# Substitutions in a helical minibinder against kinesin light chain

The target was a kinesin light chain from Rotaria sordida, possibly a single domain of the full protein. Its binding site lay on helices and ran from the N-terminal helix to residues near the C-terminus.

Target sequence: MGEYSKALSSYERSLEIRKIALPPNHPDLAGSYNNIGSVYDNMDEYSKALSSYERSLEIRKIALPPNHPDFAQSYNNIGIVYNNMGEYSKALSSYERSLKIRKIALPSNHPDLATSYNNIGVVYYNMGEYSKALSFLEKAHEIDRKTLPPNHPHIAQSKRNIDNVKKKM

Starting minibinder, 79 residues: SYNGNVNAEERRERKIRMYTNALEDIEEMKEYFREALERLKSSGDDEATKEQIELIKEELEELEEMREHIEKALEKAKQ

Predicted complex (target, then binder):
Amino acid sequence: MGEYSKALSSYERSLEIRKIALPPNHPDLAGSYNNIGSVYDNMDEYSKALSSYERSLEIRKIALPPNHPDFAQSYNNIGIVYNNMGEYSKALSSYERSLKIRKIALPSNHPDLATSYNNIGVVYYNMGEYSKALSFLEKAHEIDRKTLPPNHPHIAQSKRNIDNVKKKM
Amino acid sequence: SYNGNVNAEERRERKIRMYTNALEDIEEMKEYFREALERLKSSGDDEATKEQIELIKEELEELEEMREHIEKALEKAKQ
Repeated sequence: MGEYSKALSSYERSLEIRKIALPPNHPDLAGSYNNIGSVYDNMDEYSKALSSYERSLEIRKIALPPNHPDFAQSYNNIGIVYNNMGEYSKALSSYERSLKIRKIALPSNHPDLATSYNNIGVVYYNMGEYSKALSFLEKAHEIDRKTLPPNHPHIAQSKRNIDNVKKKM
Repeated sequence: SYNGNVNAEERRERKIRMYTNALEDIEEMKEYFREALERLKSSGDDEATKEQIELIKEELEELEEMREHIEKALEKAKQ
């Protein structure tokens, strides 16, 4: 679809303007590379997505203090790409770094923690590690059940993921 | 392996954020070019300045076309 091509063109134009207007490691440049990475991820261009996300992370490491929440975003996005590529060990490493930061920064029932637990559970499911997958998926579902309206799509999704794992066990 | 059924809602939400962020960037770029246009209009009366003004107007038109396309994509993704 030409929709992704338009989004990519928009982000690339924005990056070029920002490169002219901003110093070389400004956090907004990292935002631009993250946005470009998300378009490539949606296009299933995983190698390009990963390259863009890693460039974003590189800038963030220079520009931001340790454990800044944007690191959790970066590691989560890298983990998604690695999972889609079938690189499950790398996906787990990235997701666990993201989870560590979120546990420091957020209350234990925060929805972003549910996202982290779900993503780790999905990777374990894809690896055939169903007992571990179930453990993490149940943590995600418990947060969703306690914090979201009963008809929220995340509740249906987390329940479905748990049911799928149980069928494999 | 990973598929849309397992993480469909997160994939949808990421797509929505992607288009929303693109629309925000387009508005920032429009502001940048509008300010440049106003500076040129107040300073220029020679032919080179007139050419720059027309190029910026063309950029603003292209950005509005991109905005409209991305807005439709965002609305579709929200369905």

The binder's first helix lay along the target's N-terminal helix, from E3 to R18, and its second helix flanked that stretch. Its N-terminal loop reached toward target V122 and N161. Each step altered the parent, the best design up to that point. All structures and binding outcomes described here were computed, and none was measured.

## Step 1: E10D, Y19K and M66L

Introducing E to D at position 10, Y to K at position 19 and M to L at position 66 greatly decreased predicted affinity, leaving no reliable pose. In the parent, E10 only grazed the target, Y19 packed against target E3, Y4 and A7, and M66 against target S9 and S10. Replacing a packed ring with a flexible, charged chain may have been costly, but no substitution was isolated.

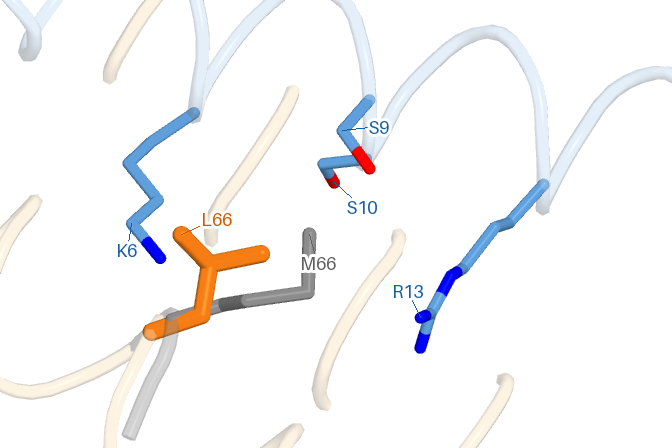
M66L laid onto the parent's pose near target K6, S9, S10 and R13, with the old side chain gray, the new one orange and target residues blue. Here and below, any dashes link polar atoms that lie close in one sampled model; the description keeps to bonds found in a majority of the models.

## Step 2: M29V

M to V at position 29 registered as probably neutral for predicted affinity. The shorter, branched side chain in the first helix lost target S10 but kept R13, S14 and I17, apparently enough of the patch. The parent was retained.

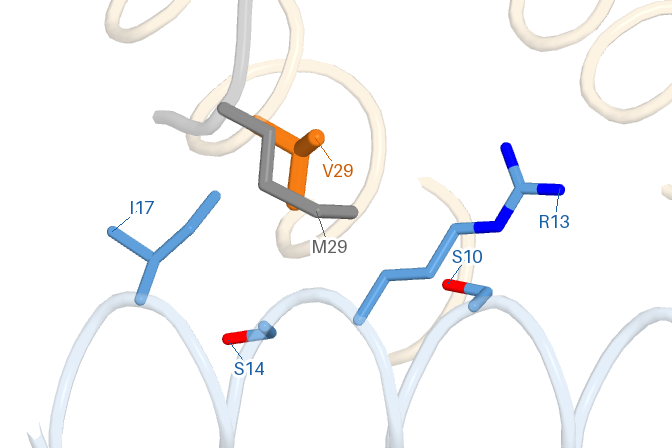
M29V beside target S10, R13, S14 and I17.

## Step 3: E10K, M18L and A73L

E to K at position 10, M to L at position 18 and A to L at position 73 together severely impaired modelled binding, and the variant could not be placed with confidence. Binder M18 had fitted among target Y4, V39 and N42, and A73 had rested on target E3. Branching, added bulk or the charge reversal could each have been responsible.

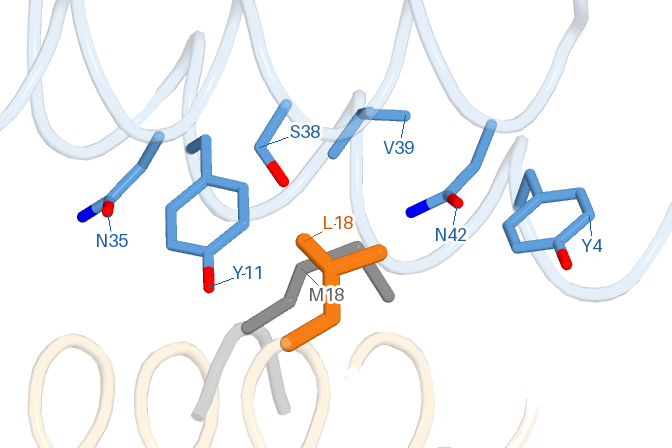
M18L among target Y4, Y11, N35, S38, V39 and N42.

## Step 4: E28D

Introducing E to D at position 28 left predicted affinity essentially unchanged. The shorter acid lost the salt bridge to target R18 and made no steady contact in its place, suggesting that this bridge contributed little in the parent.

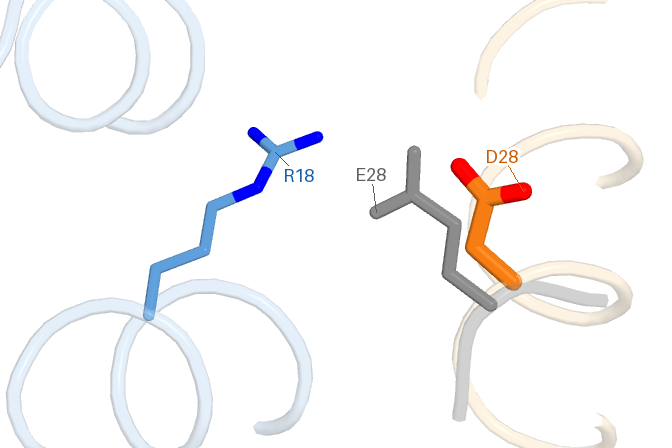
E28D near target R18.

## Step 5: K76R

K to R at position 76 likewise appeared neutral in the prediction. The lysine in the second helix had scarcely reached target E3, whereas arginine formed a salt bridge with it. Surface ion pairs compete with water, which may explain the lack of benefit.

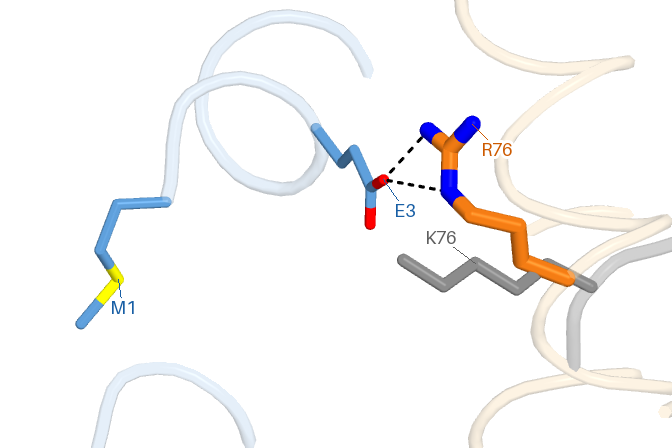
K76R near target M1 and E3.

## Step 6: E28Q

E to Q at position 28 did not appreciably move modelled binding. A hydrogen bond replaced the salt bridge to target R18, again suggesting that the charge was dispensable here. The starting design remained the parent.

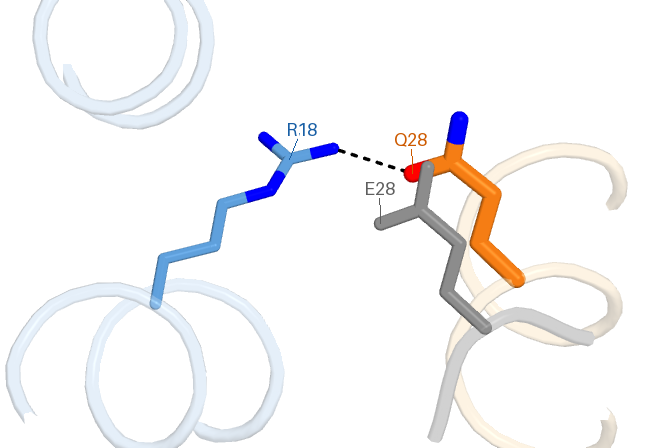
E28Q near target R18.

## Step 7: Y19F

Introducing Y to F at position 19 increased predicted affinity. Both rings packed from the first helix against target E3, Y4 and A7, so the local contacts did not explain the gain. The hydroxyl had made no hydrogen bond to the target, and removing it may have lowered the cost of burying the ring. This variant became the parent.

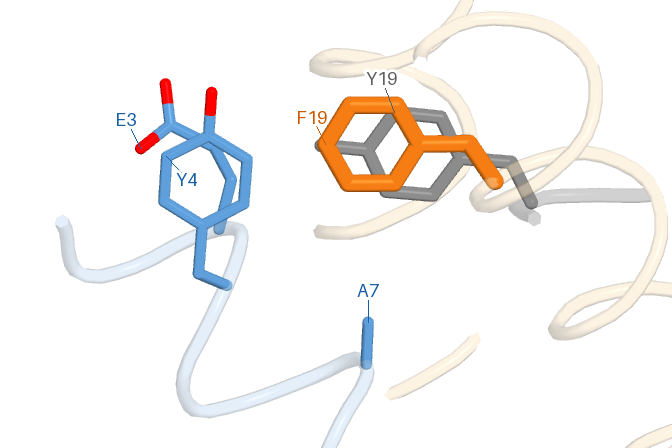
Y19F against target E3, Y4 and A7.

## Step 8: V6M

V to M at position 6 registered as a gain in predicted affinity. Valine in the binder's loop had packed on target V122 and N161. Methionine kept both, reached target Y125 and made a backbone hydrogen bond to N161, while binder R14 gained polar contacts with target D41 and Y53. The longer nonpolar chain probably covered this patch more fully, and the substitution was carried forward.

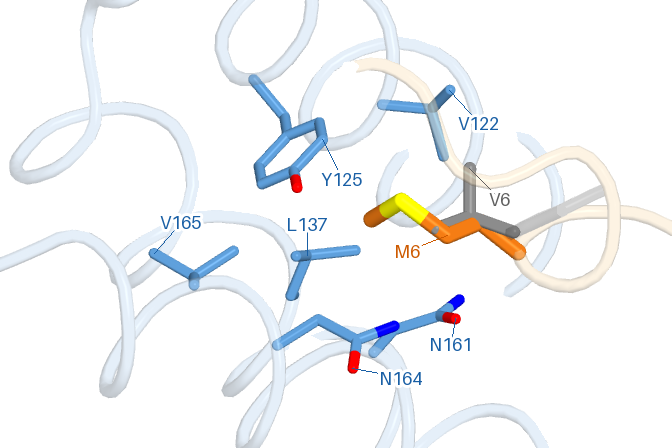
V6M among target V122, Y125, L137, N161, N164 and V165.

## Step 9: N5E, E13Q and M29A

N to E at position 5, E to Q at position 13 and M to A at position 29 together impaired modelled binding. Binder E5 gained a backbone hydrogen bond to target Q157, but Q13 lost the hydrogen bond and packing with target H154. Binder A29 merely brushed target I17, vacating most of the methionine's patch. Either loss could have accounted for the decline, and the parent was kept.

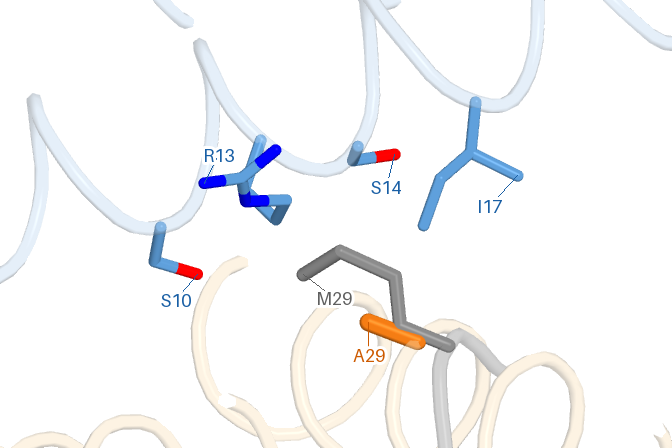
M29A beside target S10, R13, S14 and I17.

## Step 10: E10P, Y32R and E59A

Introducing E to P at position 10, Y to R at position 32 and E to A at position 59 sharply decreased predicted affinity, and no dependable complex emerged. Proline could have distorted the first helix. The other substitutions removed the ring that lay on target I17 and an acid paired with target R13, so the cause remained unresolved.

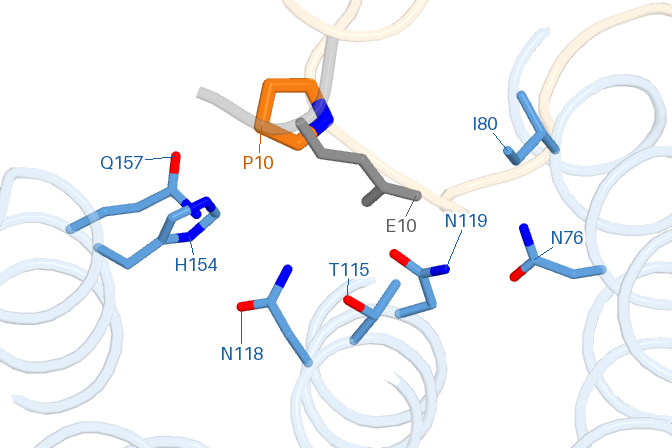
E10P laid onto the parent's pose, near target residues including T115, N118, H154 and Q157.

## Step 11: N5E

N to E at position 5, taken alone, appeared neutral for predicted affinity and was not retained. Both versions of this loop residue only skimmed target Q157. The result pointed to positions 13 and 29 as the likelier sources of the decline in step 9.

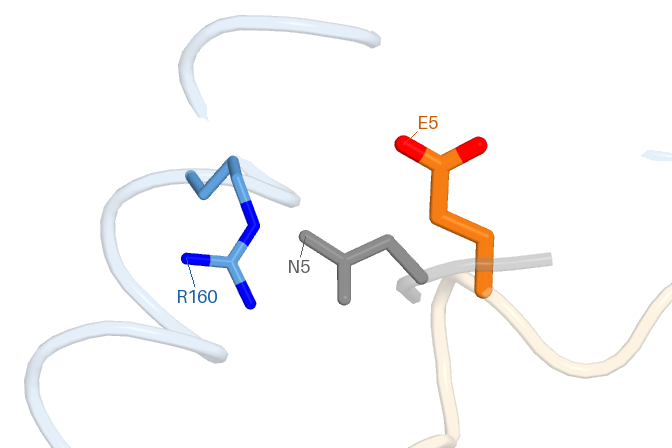
N5E near target R160.

## Step 12: M18T, D25W and Y32V

M to T at position 18, D to W at position 25 and Y to V at position 32 greatly impaired modelled binding, with no credible pose. Two packing side chains shrank, while a bulky ring replaced an acid bonded to target S14 and R18. Both cavities and crowding were plausible causes.

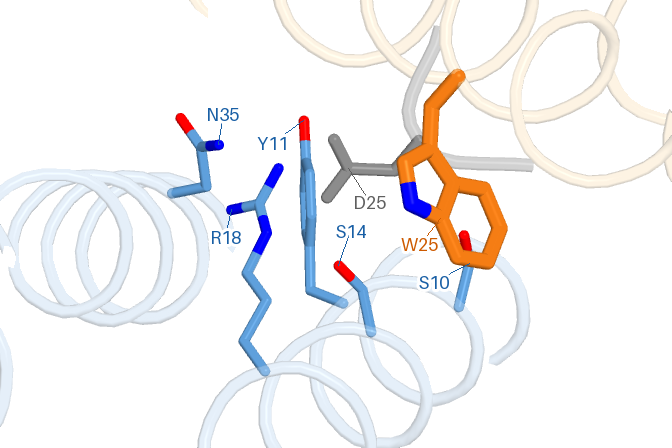
D25W laid onto the parent's pose near target S10, Y11, S14, R18 and N35.

## Step 13: D25A

Introducing D to A at position 25 decreased predicted affinity. Alanine still packed on target Y11 but gave up the hydrogen bond to target S14 and the salt bridge to target R18. These polar contacts apparently mattered in this parent, which was kept.

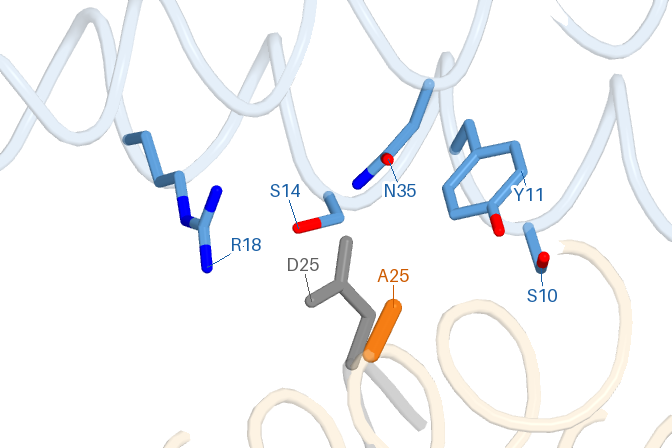
D25A beside target S10, Y11, S14, R18 and N35.

## Step 14: K72A

K to A at position 72 registered as probably neutral for predicted affinity. Neither side chain held a steady contact from the second helix, and new contacts between binder N3 and target N126 brought no evident benefit. The parent was unchanged.

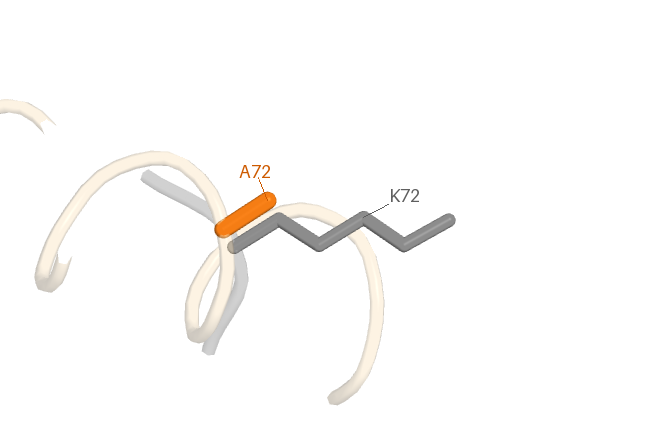
K72A, with no target residue close enough to be drawn.

## Step 15: N5E, D25A and M29V

N to E at position 5, D to A at position 25 and M to V at position 29 together improved modelled binding, although individually they had been neutral or unfavorable. Binder E5 stayed peripheral, A25 packed on target S10 and Y11, and V29 on target R13, S14 and I17. Binder E28, still paired with target R18, took over hydrogen bonding to target S14, and binder M18 added target S38. The smaller side chains may have let the helix settle differently, compensating for the lost aspartate, but no single substitution could be credited. All three were kept.

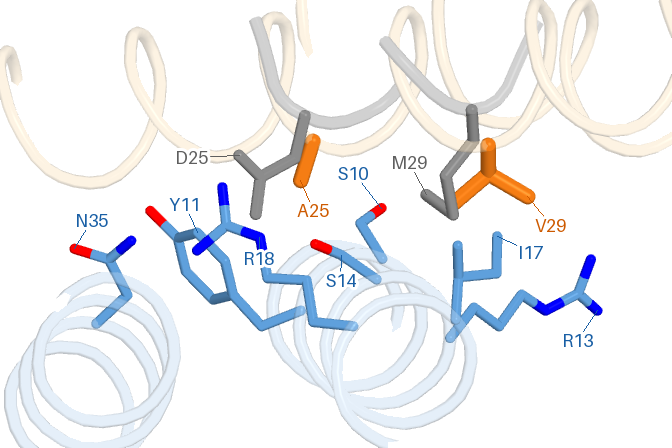
M29V and D25A beside target S10, Y11, R13, S14, I17, R18 and N35.

## The resulting design

The best design carried N5E, V6M, Y19F, D25A and M29V. It had a confidently modelled interface and was predicted to bind far better than the starting design.

Final sequence: SYNGEMNAEERRERKIRMFTNALEAIEEVKEYFREALERLKSSGDDEATKEQIELIKEELEELEEMREHIEKALEKAKQ

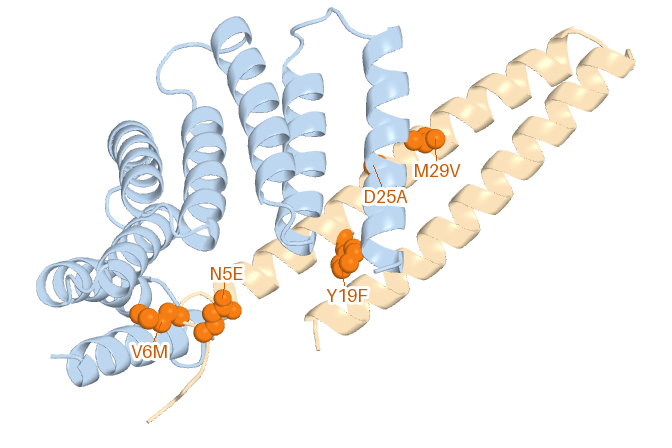
The final complex, with the target pale blue, the binder pale orange and side chains that differ from the start as orange spheres.

The predictions favored nonpolar packing at separate parts of the site: methionine at binder position 6 against target V122 and Y125, and phenylalanine at 19 against target E3 and Y4. Position 29 accepted methionine or valine against target I17, whereas alanine lost most of that packing. Alanine at 25 was favored only alongside V29 and E5, where binder E28 engaged both target S14 and R18; otherwise aspartate was preferred.

The modelled interface also retained binder M18 against target Y4 and V39, and binder Y32 against target I17. Its polar pairs included binder E13 with target H154, binder R14 with target D41, and binder E59 and E62 with target R13, although none of these residues was tested alone. The substitutions at 5, 72 and 76 offered little on their own. The predictions argued against stripping polar contacts without a replacement, and against the combined changes involving position 10 or the packing residues 18 and 32, all of which lost a reliable pose.